The target is the purine-binding chemotaxis protein CheW from a Clostridia bacterium: MEQFVVFKLGQEEYGLDILKVQEIIRPFKPVKLPNSPDYVLGIIDLREEIIPIIDLKRFLNLGSLAETEETRIIVLKQNEHALGILVDEVEEVLRIDQQKITSSGDFEHNLNKEFIYGIAKVEGRLIVLLDLATVI

The starting design is an 80-residue minibinder: RPLTNAETLDQVKAALDRLREEYAGSGISDEDIFRKAVDEVPIPDELRQRLYDLGDRLLSDGYTPDKDLMILVAAALENQ

Predicted starting complex, target first:
């Protein structure tokens, strides 16, 4: 049984393993990096840790993010590496039984599966579960 | 009987919302208000200290709104 932070990109719901989430913060302006990909917004200094920030929506080819009062940075951490992802809104922590998760292999013909852990259907909600370990 | 994690989360959230309003304009720090909220909930001392440490870290610089803090409190309750 696993827990996920559920968040939005546009109107669609996504999830990340809660164990990868270090914190969730309001956005502040990153320092831009020259010649970086367009999804790389820059870096921030968070309590003496330098963290790259990406626009997750652009990274996944889902359009552009328009910043609102609900916009958040989710700080992910794995081992010694951290990554901030800019998202449209963070909803909740949700426990999802593994048996309700359809692996990305079952949808592989129609999805960019490199970053998709699986798809969950919970109480009429369709949640795309991401695995961003290769990006952190 | 001990509270479930869901009951604990609800009580911390309700206490925090009320205390934010009660201490508005008082000059009391965000982290101290959170500690007061945690103090109102009947939890073991080990869990209480972990929640103190979480709030002290996340509320010290104003980057973590209460809504997002409560998401991380929920995660801490599951990992006790």
């Amino acid at each position: 049984m696993e827990q996920f932070v559920v968040f939005k990109l546009g109107q669609e719901e996504y999830g990340l393993d809660i164990l990868k989430v270090q914190e969730i913060i309001r956005p502040f302006k990153p320092v831009k990096l020259p010649n970086s990909p367009d999804y790389v917004l820059g870096i921030i200094d968070l309590r003496e840790e330098i963290i790259p920030i990406i626009d997750l929506k652009r990274f996944l080819n889902l359009g552009s993010l328009a910043e609102t009062e609900e916009t958040r940075i989710i700080v992910l951490k794995q081992n010694e590496h951290a990554l901030g992802i800019l998202v449209d809104e963070v909803e909740e922590v949700l426990r999802i039984d593994q048996q309700k998760i359809t692996s990305s292999g079952d949808f592989e013909h129609n999805l960019n599966k490199e970053f998709i852990y699986g798809i969950a259907k919970v109480e009429g909600r369709l949640i795309v579960l991401l695995d961003l370990a290769t990006v952190i | 009987r001990p509270l479930t994690n869901a009951e604990t989360l609800d009580q911390v959230k309700a206490a925090l919302d009320r205390l934010r309003e009660e201490y508005a304009g008082s000059g009391i720090s965000d982290e101290d208000i959170f500690r007061k909220a945690v103090d109102e909930v009947p939890i073991p001392d080990e869990l209480r200290q972990r929640l103190y440490d979480l709030g002290d870290r996340l509320l010290s610089d104003g980057y973590t709104p209460d809504k997002d803090l409560m998401i991380l409190v929920a995660a801490a309750l599951e990992n006790q």

The site is built largely from the target's strands. Its hydrophobic residues include V5, I24, I25, V90 and V93, along with I18 and L19 in a helix, and its charged ones include E23, R26, R47, R72 and R95. The binder meets it with helix 3, helix 4 and the loop between them. Binder I71 rests against target V5, I24, V90 and V93, while binder D61, D68 and E78 form salt bridges with target R47, R72 and R95, respectively.

All structures and effects on binding described here come from computation, not experiment. Each variant mutates the reference, the best binder so far, and is compared with it.

Q: What does D30P do to the starting design?

A: It is predicted to be neutral. Neither aspartate nor proline at this helix 2 position keeps a contact with the target. Elsewhere, binder K67 gains a salt bridge with target E89 and binder D61 loses its bridge with target R47, among other exchanges that may cancel out. The starting design remains the reference.

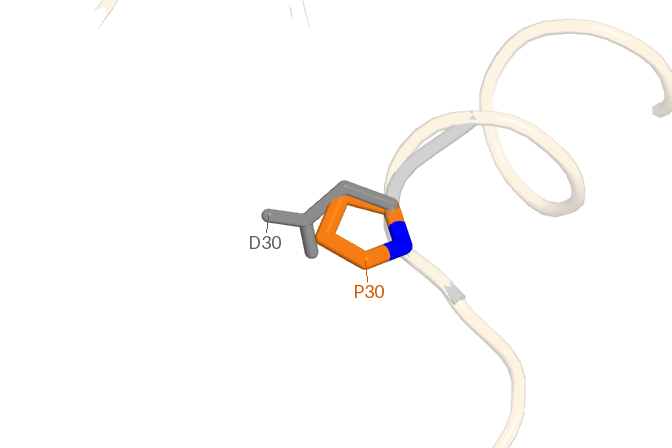
D30P with the old binder overlaid on the new pose and no target residue near enough to draw; close-ups show old side chains in gray, new ones in orange and target residues in blue. These views use one predicted model apiece and draw its polar contacts as dashes; the text goes by what most predictions agree on, which may be fewer bonds.

Q: How does Q11R/Y63R/N79R fare?

A: Predicted affinity rises sharply. In helix 4, N79 only grazed target L19, whereas R79 lies against it and hydrogen bonds to the backbone of target L19 and V21. Arginine's reach and hydrogen bond donors plausibly suit those exposed carbonyls. In the loop, Y63 lay on target I25 and F28 and shared a backbone hydrogen bond with target R26; R63 instead leans on R26, despite their like charges. Position 11, in helix 1, stays clear of the target. No mutation can take sole credit, and all three enter the new reference.

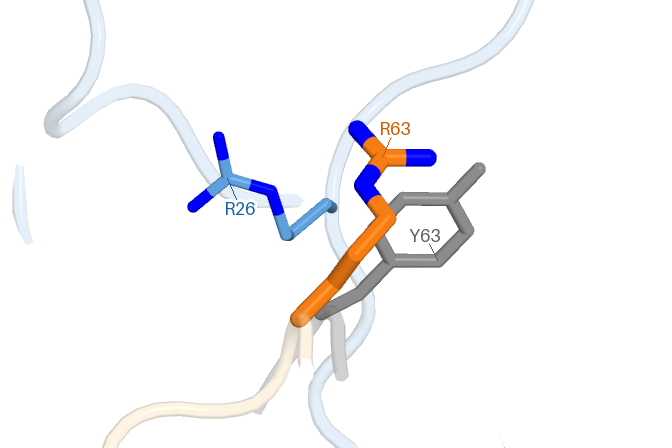
Y63R beside target R26, with the old binder overlaid on the new pose.

Q: What about I33L, in helix 2?

A: The modelled interaction gets weaker. Neither isomer has a lasting contact with the target, and the small rearrangements elsewhere offer no clear explanation. The mutation is dropped.

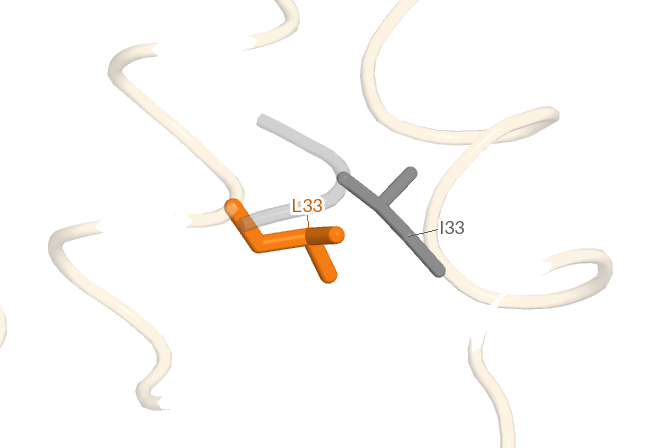
I33L, with no target residue in drawing range.

Q: What happens with L58N, in helix 3?

A: This variant is inferior by the score and is set aside. L58 skims target E23 and I24, and N58 skims only E23. So small a change in contacts leaves the cause uncertain.

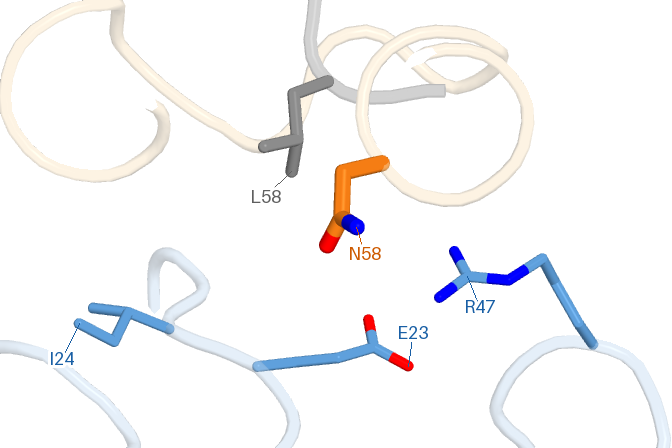
L58N with target E23, I24 and R47.

Q: And R57E/R63M/E78N?

A: It is expected to be a much weaker binder, and no reliable pose emerges. In the reference, R57 of helix 3 forms a salt bridge with target E23, R63 leans on target R26, and E78 of helix 4 hydrogen bonds to target Q3 and touches I18. A glutamate at 57 could repel E23, and asparagine at 78 may be too short for the same contacts, but the effects cannot be separated. The reference stands.

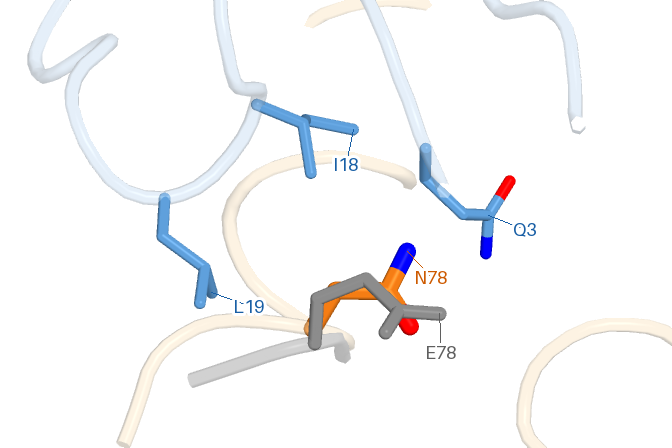
E78N overlaid on the reference pose, with target Q3, I18 and L19.

Q: What comes of pairing two helix 3 mutations, L58N/S60P?

A: Predicted affinity falls steeply, and the pair is discarded. N58 brushes target E23 and R47, and position 60 has no stable target contact before or after. Binder R57 and R63 even gain backbone hydrogen bonds, so the contacts do not explain the drop. Proline, which lacks a backbone NH, may distort the helix.

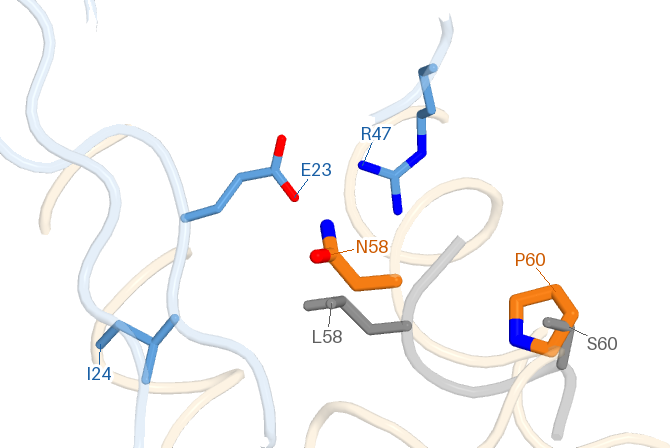
L58N/S60P with target E23, I24 and R47.

Q: How does the loop mutation I43L turn out?

A: It is predicted to be deleterious and is not kept. Position 43 sits off the interface with either side chain. Binder R63 picks up a hydrogen bond involving the backbone with target R26, which hardly accounts for a loss.

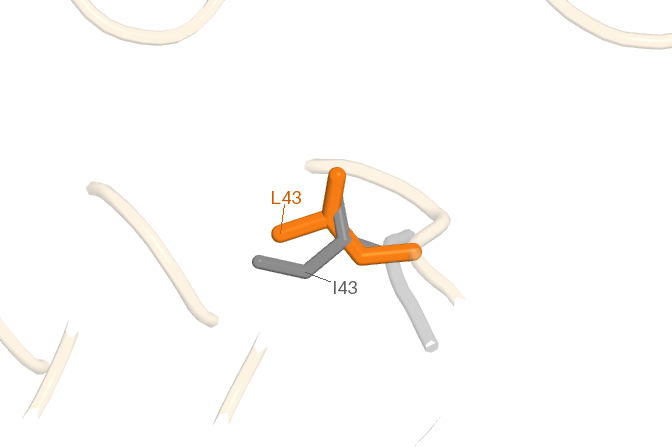
I43L, with no target residue close enough to show.

Q: What do two tyrosines, P65Y/I71Y, do?

A: Predicted affinity stays about level, though the pose shifts. In the loop, P65 scarcely reached target R72, while Y65 lies against both R26 and R72. In helix 4, I71 contacted target V5, I24, E92 and V93. Y71 gives up V5, adds V90 and E91, and hydrogen bonds to the E91 backbone. Binder K67, however, loses its salt bridge with target E89 and its hydrogen bond to the backbone of target V90. Gains and losses seem to balance, and the reference is unchanged.

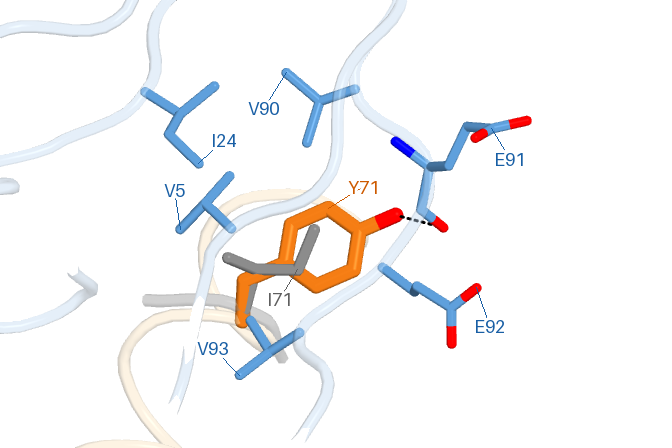
I71Y among target V5, I24, V90, E91, E92 and V93.

Q: What about I71Q alone?

A: The modelled interaction gets far weaker, with no dependable pose, so I71 stays. Isoleucine here covers the hydrophobic patch of target V5, I24 and V93. Glutamine probably brings a polar amide there without enough nonpolar surface to compensate, whereas tyrosine still offered a ring to pack with.

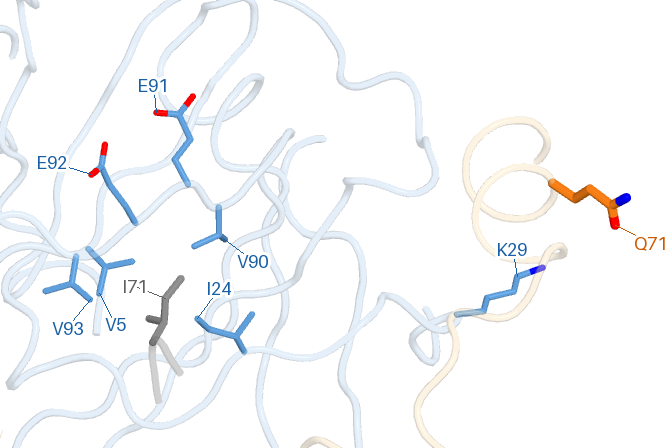
I71Q overlaid on the reference pose, with target residues including V5, I24 and V93.

Q: How does helix 4 respond to I71Y/A75W/R79H?

A: The variant is far inferior by the score and cannot be placed with confidence. Y71 was tolerated alongside Y65, so suspicion falls more on the other changes. A75 fits against target I18, where tryptophan may be too bulky, and histidine may not reach the backbone of target L19 and V21 as R79 does. None is carried forward.

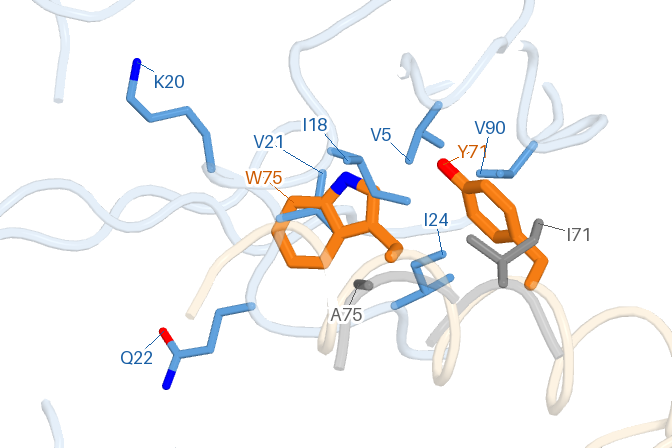
I71Y/A75W overlaid on the reference pose, with target residues including V5, I18 and I24.

Q: What is the effect of L72K/A74N, also in helix 4?

A: This is expected to be a weaker binder, and it adopts a different pose. L72 nestled against target E23 and I24, but K72 merely grazes target L111. A74 lightly touched target I18 and V93, and N74 holds no contact. Polar side chains may sit poorly on this face of the helix. Both mutations are dropped.

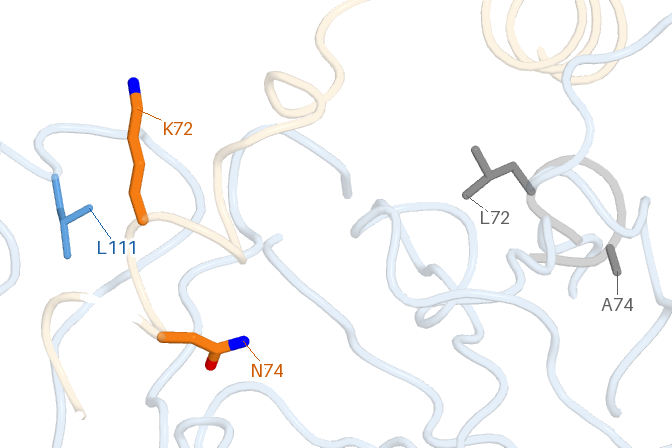
L72K/A74N with target L111, the old binder overlaid on the new pose.

Q: And K67H/E78N?

A: The pair is predicted to be strongly deleterious, leaving no credible pose. K67, in helix 4, had a salt bridge with target E89 and a hydrogen bond to the backbone of target V90, while E78 engaged target Q3 and I18. Both replacements are shorter and largely uncharged, which could loosen the helix at either end. The reference stays.

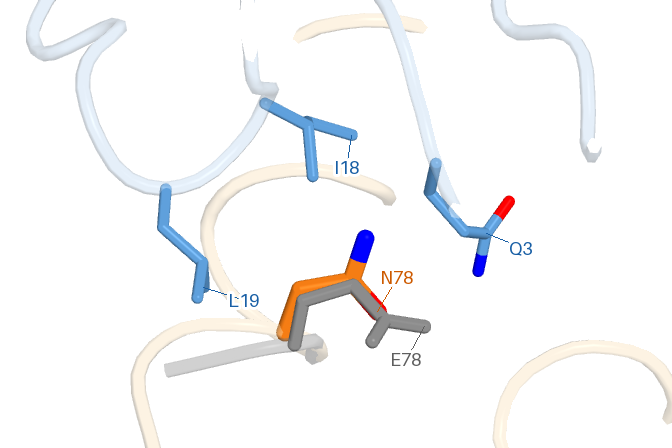
E78N near target Q3, I18 and L19, overlaid on the reference pose.

Q: What does L58N/P65D give?

A: Predicted affinity rises, and this becomes the reference. N58 only brushes target E23 and R47, but D65 forms a salt bridge with target R72, which proline hardly touched. Nearby, binder D61 regains its bridge with target R47, and binder R63 settles on target I25 and makes a backbone hydrogen bond with R26. The bridge from binder K67 to target E89 is lost. Since L58N alone was unfavorable, the gain probably comes from placing an acid beside the target's arginine.

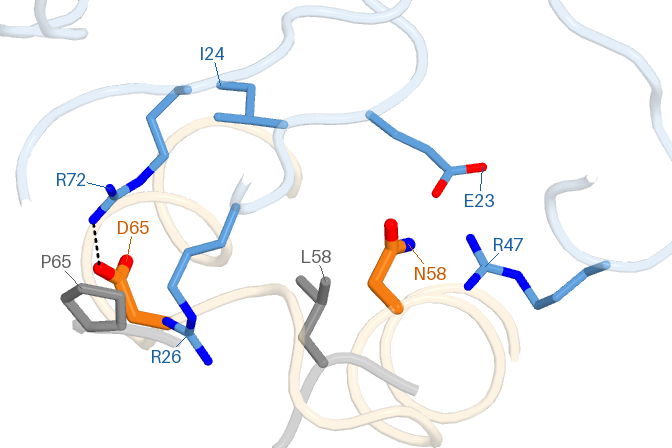
L58N/P65D with target E23, I24, R26, R47 and R72.

Q: What happens in the same loop with G62P?

A: The modelled interaction gets much weaker, so glycine stays. The backbone of G62 hydrogen bonds to target R26, which P62 just skims, and binder R63 slips off target I25. Proline's rigid ring probably prevents the loop from taking the shape that glycine allows.

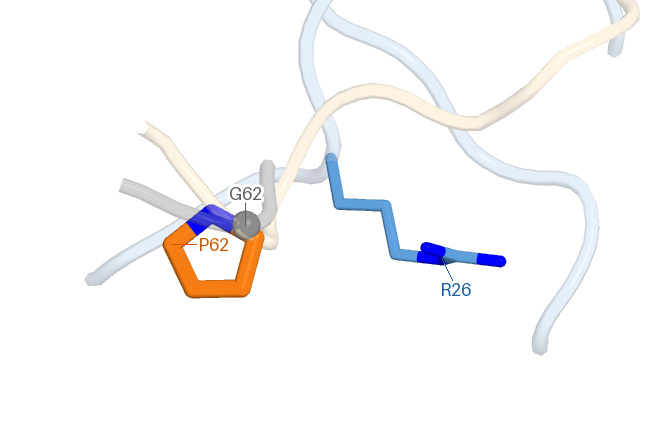
G62P beside target R26.

Q: What if N58L/R63Y/D65P restores three starting residues?

A: Predicted affinity falls a long way, and the reversions are rejected. L58 makes no lasting contact, and P65 loses the salt bridge with target R72. R63 lay on target I25 and F28 and paired with the backbone of R26; Y63 instead hydrogen bonds to target E23 and the I24 backbone. The bridges from binder R57 to target E23 and binder D61 to target R47 also vanish, suggesting that these contacts work as a network.

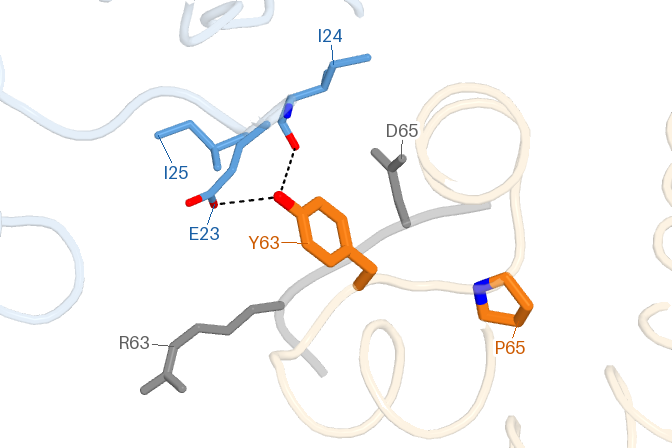
R63Y/D65P with target E23, I24 and I25, the old binder overlaid on the new pose.

Q: How does R57D/E78N compare?

A: It is far inferior by the score, has no trustworthy pose and is discarded. In this reference, R57 forms salt bridges with target E23 and E49, so aspartate would face like charges. E78 lies against target Q3, I18 and L19. Every variant carrying E78N has lost its pose, although the mutation never appears alone.

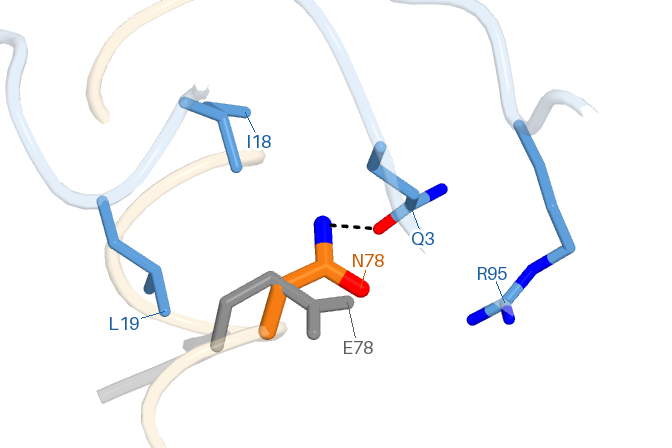
E78N with target Q3, I18, L19 and R95.

Q: What about R57E/A74Y?

A: It is expected to be a much weaker binder and is not adopted. E57 keeps the backbone hydrogen bond to target R47 but loses the bridges with target E23 and E49. Y74 makes fuller contact with target V93 than alanine did. The charge reversal is the likelier cause, in keeping with the other variants that put an acid at 57.

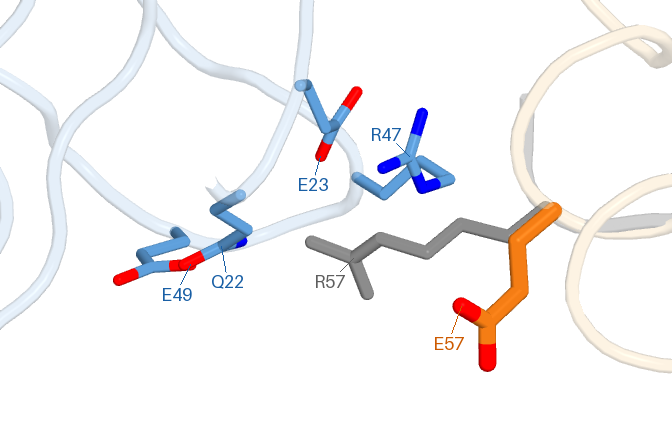
R57E with target Q22, E23, R47 and E49.

Q: What does D66L do in helix 4?

A: It is predicted to be beneficial and is kept. Neither residue has a steady hold on the target, and elsewhere binder K67 merely loses contact with target E91. The interface does not explain the gain, which might arise within the binder itself.

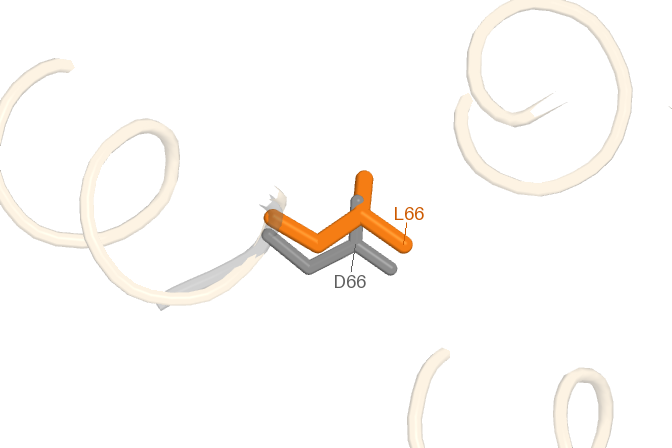
D66L, with no target residue near enough to draw.

That variant is the best overall. It carries Q11R/L58N/Y63R/P65D/D66L/N79R, has a confidently modelled interface and is expected to be a far stronger binder than the starting design.

Its sequence is: RPLTNAETLDRVKAALDRLREEYAGSGISDEDIFRKAVDEVPIPDELRQRLYDLGDRNLSDGRTDLKDLMILVAAALERQ

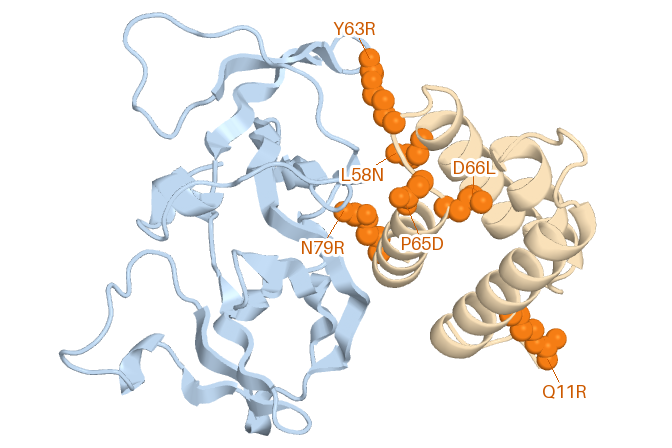
The final complex, with the target in pale blue, the binder in pale orange and side chains that differ from the start as orange spheres.

For this target, the predictions favor a helix with a nonpolar face: I71 on target V5, I24 and V93, L72 on target E23 and I24, and a small A75 against target I18. Long polar side chains appear to secure its ends, with binder K67 and R79 reaching the target's backbone, and binder E78 lying along target Q3, I18 and L19 while pairing with R95.

Beside that helix, they favor matched charges: binder R57 for target E23, binder D61 for target R47, and binder D65 and D68 for target R72. The loop does best with glycine at 62 and R63 lying on target I25 and F28, both hydrogen bonding through their backbone to target R26.

The models argue against glutamine at 71 and proline at 62. From combined mutations, they also caution against an acid at 57, proline at 60, asparagine at 78, polar residues at 72 and 74, and tryptophan at 75. Even conservative swaps away from the interface, as at 33 and 43, can lower predicted affinity.